Mutating a minibinder against a Brachybacterium methyltransferase domain-containing protein

The target was a methyltransferase domain-containing protein from Brachybacterium.

Target sequence: MTEWHERYRHNPRPFGEEPTPFLREVMADPAAHRLPSGSLRILCPGDGYGRNGLWLARQGHCVVGFDVVDTAVTDAQAAALADDLAYAAVVADAARIPFPLPFPGPFDLVALIWLRLPTLEDRRACAAECARLLRPGGVVIIVSGQRVTTPAEEQELWSSQVDWADHSTDEEVRLLGRTGPGA

Starting binder sequence: MTKEEKIKDFIETYKNAIKVYKKSGIDIPEEVDEDLDFEEIVKIVKSGSDPLSKFMYQFYKRQIKD

In silico complex, binder last:
Amino acid sequence: MTEWHERYRHNPRPFGEEPTPFLREVMADPAAHRLPSGSLRILCPGDGYGRNGLWLARQGHCVVGFDVVDTAVTDAQAAALADDLAYAAVVADAARIPFPLPFPGPFDLVALIWLRLPTLEDRRACAAECARLLRPGGVVIIVSGQRVTTPAEEQELWSSQVDWADHSTDEEVRLLGRTGPGA
Amino acid sequence: MTKEEKIKDFIETYKNAIKVYKKSGIDIPEEVDEDLDFEEIVKIVKSGSDPLSKFMYQFYKRQIKD
């Protein structure tokens, strides 16, 4: 039983059921943020009980969401079934993204929202895998707390060839990154 | 993109999802056959009530079906 399993058991839905505000804002006008129209292929590492990923699927997107907490993943899967959503809920570690995925990519969007990994090495590994899974010109959205990390620190986890737009507030890191042509 | 590419993508997605769902301990259809063609997979996932079939049919409708 990991620390994350214990946290979920004590507080199963710590962020409620609404998507993170910045994600909602970006998805309300995809063209303004270089996202294609229509149904997107989206990866949501560390999505827990699916607060963001299920919302994305309700918007008509196809989502792979994963977390290390199996009971949270089970809850996400149950919600996806109840609403007939294209959301694949997987138990997995974002530092060691499983191969294969339900749809291995290319992904249009990767959502790294309040993802907490214990070491810098794990965080770099996650960023590297997400970069590989994004299509050329695909977008990463990063949301974190300014008390946890800075916009510069988040950007430095990615190798190169990312065009960053910084929408951060005093309290919240909010980054959009567009990957360059092929790796 | 093309119809042929979508068909190939759908079949590959089905095979990958089977592996992922097995590894995760999630129920999958008992009669999964690696030799199924596109039309056979669509028929299976359209009528299935298991998590894999439900995901695959929704993916089909959004990404594959014209």
């Amino acid at each position: 039983m990991t620390e994350w399993h214990e946290r979920y058991r004590h507080n199963p839905r710590p962020f409620g059921e609404e998507p993170t505000p910045f994600l909602r804002e970006v998805m309300a006008d995809p063209a303004a943020h270089r996202l294609p129209s229509g149904s997107l292929r989206i990866l949501c590492p560390g999505d827990g009980y699916g607060r963001n990923g299920l919302w994305l699927a309700r918007q008509g997107h196809c989502v792979v969401g994963f977390d290390v907490v199996d009971t949270a993943v089970t809850d996400a899967q149950a919600a996806a079934l109840a609403d007939d959503l294209a959301y694949a809920a997987v138990v997995a570690d974002a530092a060691r993204i499983p191969f294969p995925l339900p749809f291995p990519g290319p992904f249009d969007l990767v959502a790294l929202i309040w993802l907490r990994l214990p070491t810098l090495e794990d965080r770099r590994a996650c960023a590297a895998e997400c970069a590989r899974l994004l299509r050329p010109g695909g977008v990463v959205i990063i949301v974190s707390g300014q008390r946890v990390t800075t916009p510069a620190e988040e950007q430095e986890l990615w190798s190169s060839q990312v065009d960053w737009a910084d929408h951060s507030t005093d309290e919240e890191v909010r980054l959009l990154g567009r990957t360059g042509p092929g790796a | 993109m093309t119809k042929e590419e979508k068909i190939k993508d759908f079949i590959e997605t089905y095979k990958n999802a089977i592996k992922v769902y097995k590894k995760s301990g999630i129920d999958i259809p008992e009669e999964v056959d690696e030799d199924l063609d596109f039309e056979e997979i669509v028929k299976i996932v359209k009528s299935g009530s298991d998590p894999l079939s439900k995901f695959m049919y929704q993916f089909y409708k959004r990404q594959i079906k014209d």

All structures and outcomes here were computed, and none was measured experimentally.

The first variant, T13I with V20R, ranked far lower than the starting design. In binder helix 1, T13 had rested on target F103, and V20 on target V90, L101 and P102. The variant could not be placed reliably. Arginine probably suited that nonpolar patch poorly, although its effect was not isolated.

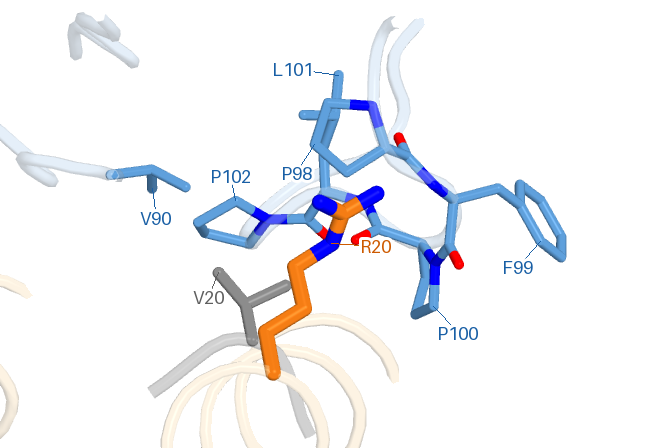
V20R overlaid on the earlier pose near target V90 and P98 to P102, with the old side chain gray, the new one orange and target residues blue. Throughout, dashed lines are the polar contacts of just the one model drawn; some don't hold up in repeat predictions, and the text doesn't count them.

K19M with F55W was predicted to weaken binding greatly. Binder K19 had touched target P100, while F55, in helix 3, had lain against target A86, Y87, A88, P102 and F103. No dependable pose emerged; tryptophan may have been too bulky for that space.

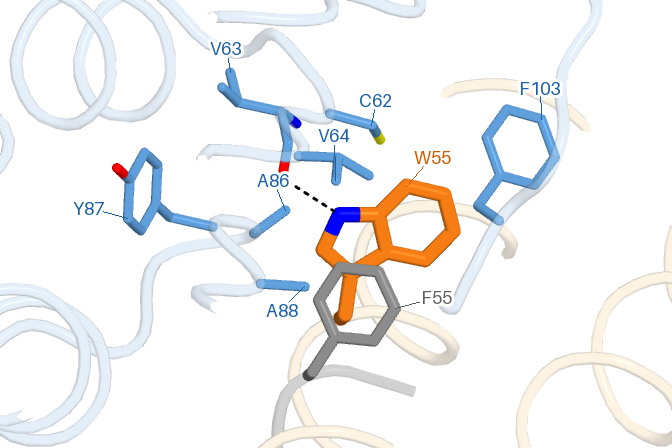
F55W beside target C62 to V64, A86 to A88 and F103.

Combining D9E, A17E and P51L sharply reduced predicted binding. Originally, binder D9 formed a salt bridge with target R41, A17 touched target P102, and P51 met target Q77 and L81. The new pose was uncertain, leaving the charge introduced beside P102 as only one possible cause.

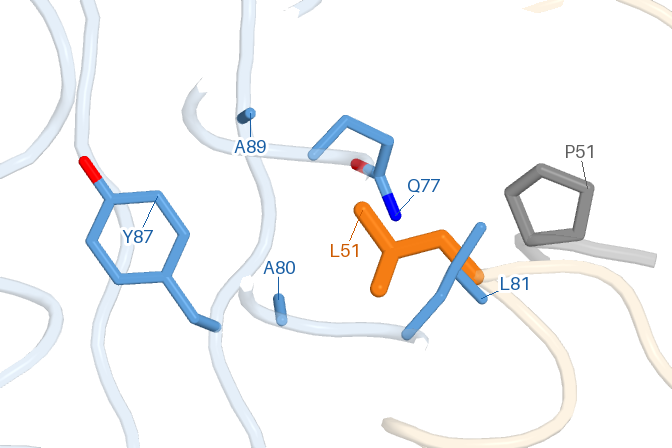
P51L overlaid on the earlier pose near target Q77, A80 and L81.

K19F with G48N ranked higher and became the incumbent, the best design so far. Binder F19 contacted target P100 as lysine had, and loop position 48 had no lasting target contact in either form. An aromatic ring may be a better partner for proline, but the mutations were not tested separately.

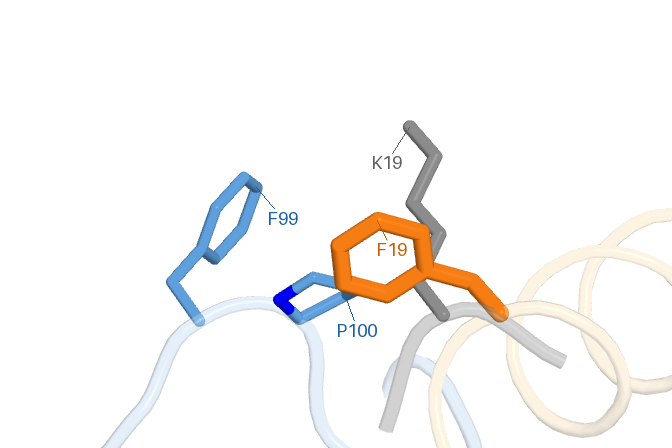
K19F beside target F99 and P100.

E12W, N16V, V20L and Q58R together were predicted to be very damaging. In the incumbent, binder E12 touched target P104, N16 and V20 both met target P100 and P102, and Q58 lay along target D84, L85 and A86. Without a trustworthy pose for the variant, contacts could not explain the loss.

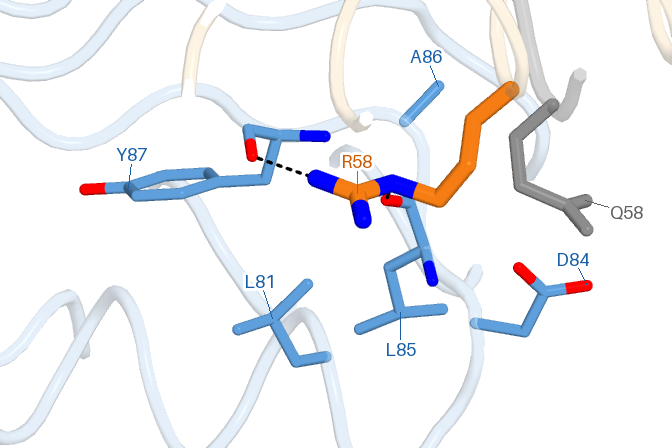
Q58R near target L81 and D84 to Y87.

A17M, K23V and I26Q were predicted to strengthen binding and were carried forward. Binder A17 had grazed target P102, whereas M17 rested on target P104. Positions 23 and 26 had lacked stable contacts. Now V23 brushed target P100, and Q26, in a binder loop, lay against target V90 and V91 and hydrogen-bonded to the backbone of A89 and V91. Binder S24 also gained a bond to the V91 backbone, and V20 a contact with V90, while binder R62 lost its bond to the target G60 backbone. Glutamine's amide can both donate and accept hydrogen bonds, so pairing with this target strand plausibly contributed.

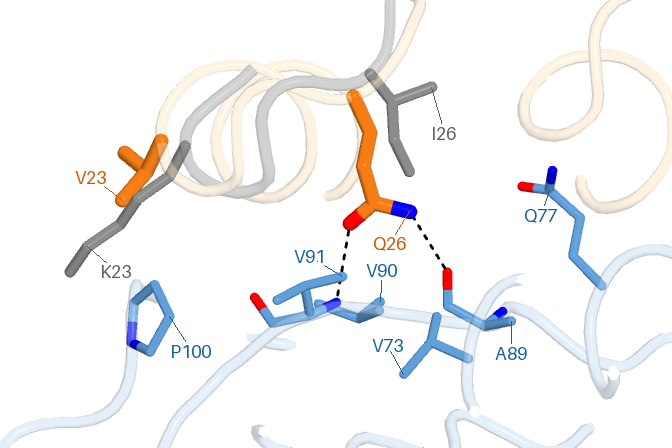
I26Q and K23V near target A89 to V91 and P100, with the old binder overlaid on the new pose.

The variant carrying N16D, F55L and R62K ranked far lower. Binder position 16 only skimmed the target before and after. F55 had covered target A86, Y87 and A88, whereas L55 met C62, A86 and F103. K62 lost arginine's contacts with target C62 and A86. Some contacts formed elsewhere, but binder S24 lost its bond to target V91. The two helix 3 mutations may have loosened the fit around A86.

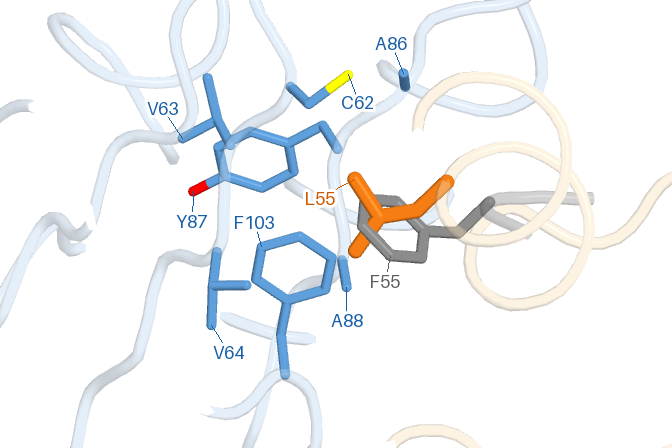
F55L among target C62 to V64, A86 to A88 and F103.

Predicted binding was also much reduced by K54R, F55L and Q63R. Binder position 54 traded packing against target L81 for a salt bridge with D84, and L55 again missed target Y87 and A88. Binder Q63 had hydrogen-bonded to target S39, whereas R63 put a positive charge near target R41. Repulsion and lost packing, including that of binder R62, probably outweighed the salt bridge.

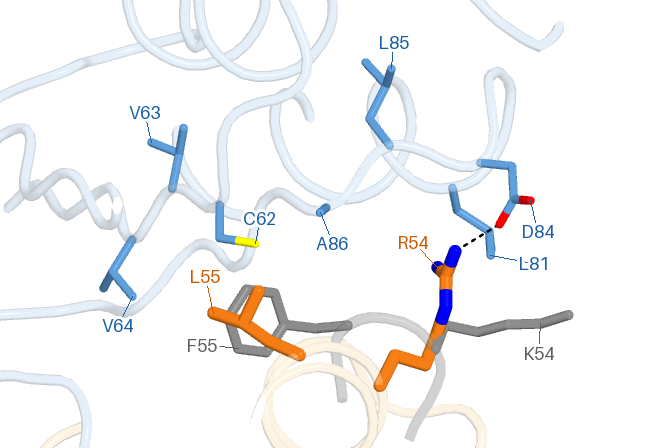
F55L and K54R near target C62, L81, D84 and A86.

F19M, P51Q and R62S were predicted to diminish binding greatly. Binder position 19 had no persistent contact in either model. Q51 kept proline's contacts with target Q77 and L81 and added a hydrogen bond to the Y87 backbone. However, S62 only grazed target S39 and C62, and binder Q63 lost its bond to the S39 backbone. Serine was likely too short to replace arginine across C62 and A86.

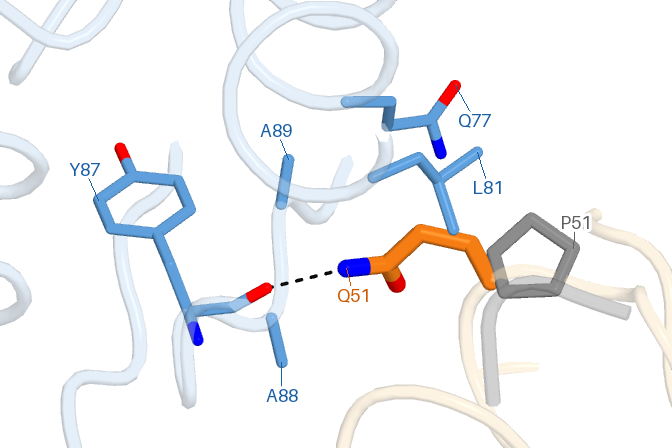
P51Q beside target Q77, L81 and Y87.

N16Y with R62K ranked far below the incumbent. Binder Y16 lay against target F99, P100 and F103, where asparagine had only skimmed that loop. K62 again lost target C62 and A86, and binder Q63 lost its bonds to target S39 and its contact with C62. Lysine preserves charge, so arginine's reach and flat guanidinium group may have mattered, though Y16 could also have been responsible.

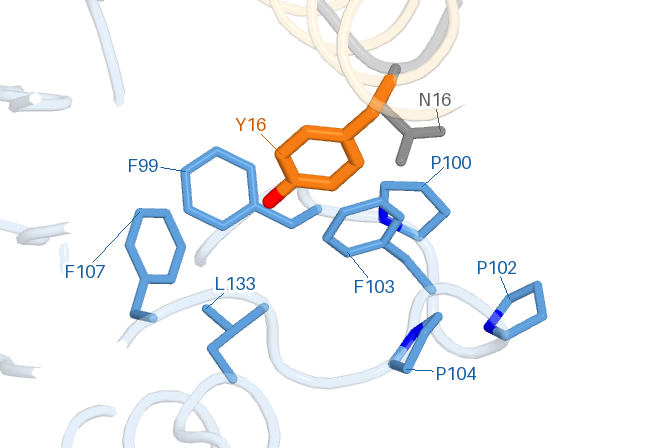
N16Y beside target F99, P100 and F103.

P51I, F55Y and R62L were predicted to be highly damaging as a set. Binder I51 and Y55 kept their predecessors' partners, but L62 touched target G60 instead of C62 and A86. Binder T13, V20 and S24 lost contacts too. Every variant replacing R62 had fared badly, although always with other mutations present.

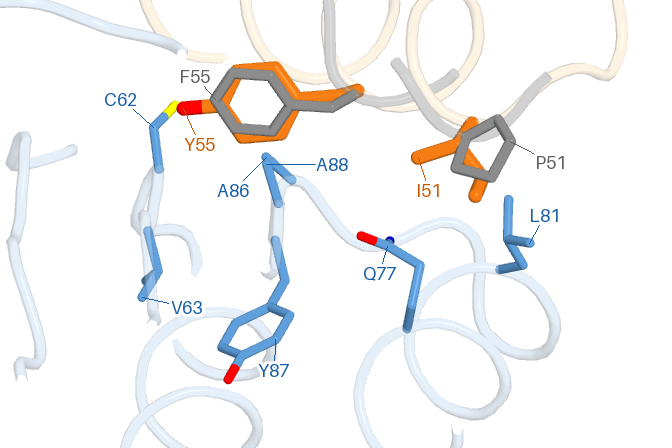
F55Y and P51I near target Q77, L81 and A86 to A88.

T13F, N16D, E34K and D37T were predicted to boost binding, giving a new incumbent. Binder T13 had touched target P104, whereas F13 lay against target R41 and F99. D16 settled against target F99, P100 and L101, replacing asparagine's glancing contacts. Binder M17 gained target V64 and F99, and V20 gained target P98. Loop positions 34 and 37 stayed off the interface. A nonpolar cluster around F99 could explain the gain, but no mutation was isolated.

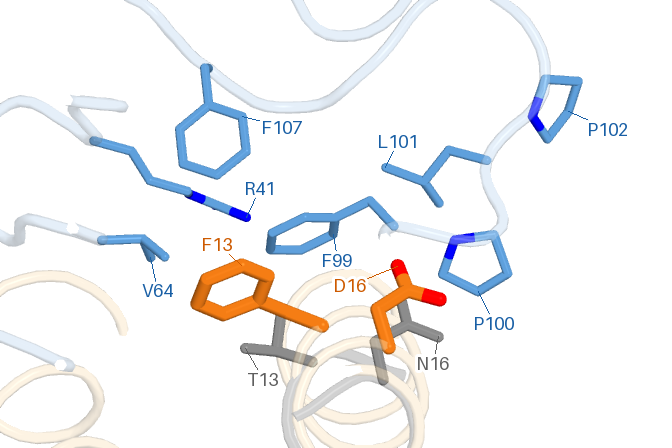
N16D and T13F near target R41, V64 and F99 to P102.

With K3R, D33T and S47E, predicted binding was essentially unchanged, and the incumbent stayed. None of these binder positions held a target contact before or after, which probably explained the tolerance. Binder Q26 lost its packing against target V90 at no evident cost.

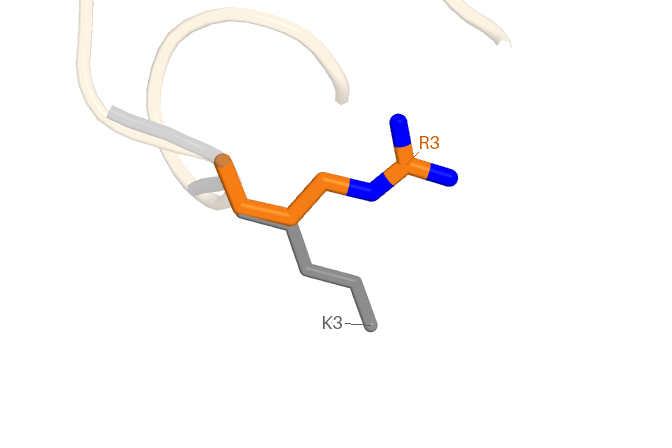
K3R, with no target residue close enough to be drawn.

Q58N with F59W ranked lower. Binder Q58 had spanned target D84, L85 and A86; the shorter N58 hydrogen-bonded to D84 and kept A86 but lost L85. W59 met target R41 and C62 just as phenylalanine had. Meanwhile binder F13 lost R41, and Q63 lost its bond to the target L40 backbone, suggesting that the larger ring disturbed its neighbours.

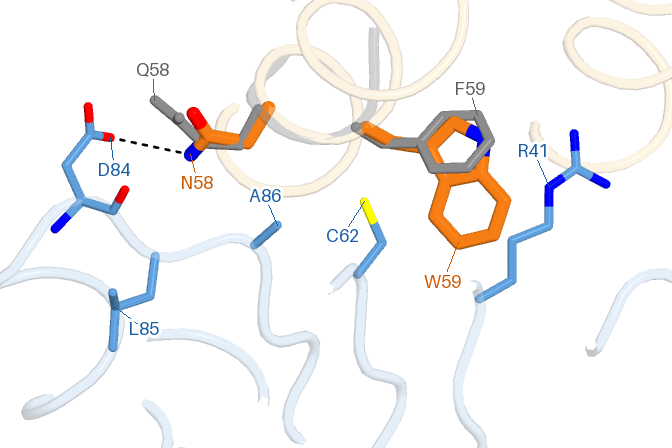
Q58N and F59W near target R41, C62 and D84 to A86.

Y21W, F55M and Q63Y were predicted to weaken binding. Binder W21 added target V64 and A88 to tyrosine's contact with V90, and M55 added target C62 and V64. Y63, however, lost glutamine's hydrogen bonds to target S39 and L40 and its contact with C62. The pose shifted: binder F13 and V20 gained partners, while D16 and M17 lost some. Extra packing apparently did not make up for those losses.

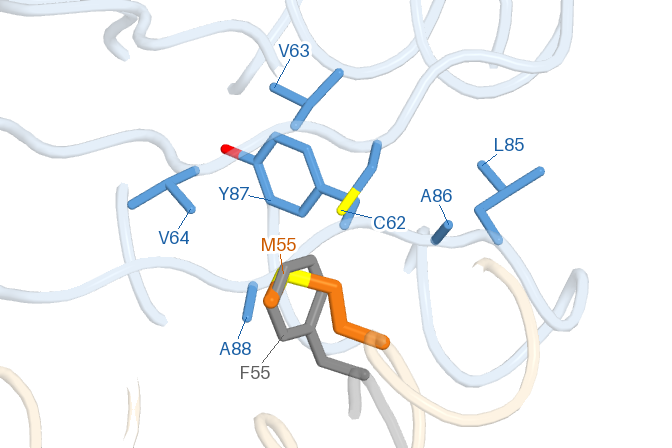
F55M among target C62 to V64 and L85 to A88.

F13W with Q58E was predicted to be tolerated, ranking about level, and was not kept. Binder W13 retained target R41 and F99 and also reached V64, P106 and F107. E58 kept glutamine's contacts but placed a negative charge near target D84. Binder Q63 exchanged its bond to the target L40 backbone for one to R41. Better packing and charge repulsion may have cancelled out.

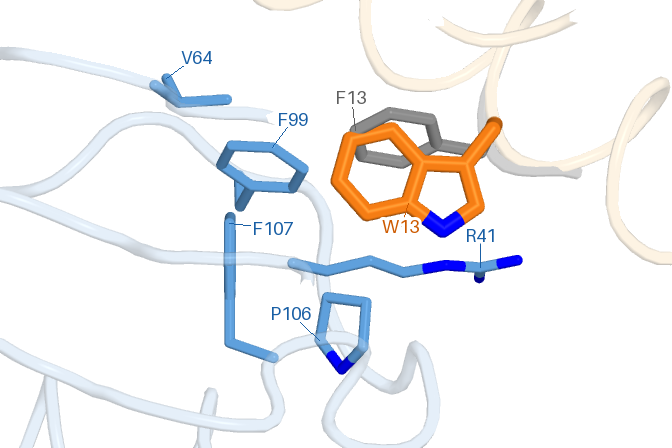
F13W among target R41, V64, F99, P106 and F107.

The best design carried T13F, N16D, A17M, K19F, K23V, I26Q, E34K, D37T and G48N. It ranked far higher than the start, and its interface was predicted with confidence.

Final binder sequence: MTKEEKIKDFIEFYKDMIFVYKVSGQDIPEEVDKDLTFEEIVKIVKSNSDPLSKFMYQFYKRQIKD

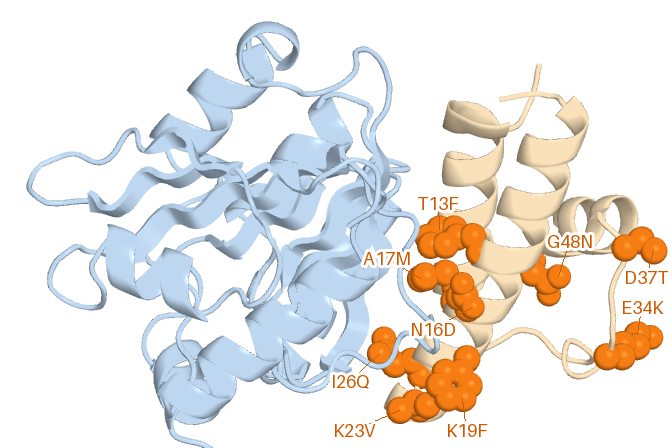
The final complex, with the target pale blue, the binder pale orange and side chains that differ from the start as orange spheres.

Overall, the predictions favored a largely nonpolar face on binder helix 1. F13, M17, F19, V20, Y21 and V23 covered target V64, V90 and P98 to P100, with binder D16 against the same loop and D9 paired with target R41. Next to that face, they favored polar side chains, binder S24 and Q26, that could hydrogen-bond to the target backbone at A89 or V91.

On helix 3, the predictions favored the original binder residues: P51 and K54 against target L81, phenylalanine at 55 over target A86 to A88 and at 59 against target R41 and C62, neutral Q58 beside target D84, R62 across target C62 and A86, and Q63 bonding to target S39 and L40. Since mutations always came in groups, the cautions were inferences: avoid replacing binder R62, even with lysine, exchanging F55 or enlarging F59, charging positions 17 or 20, giving up the hydrogen bonds of Q63, and placing like charges beside target R41 or D84.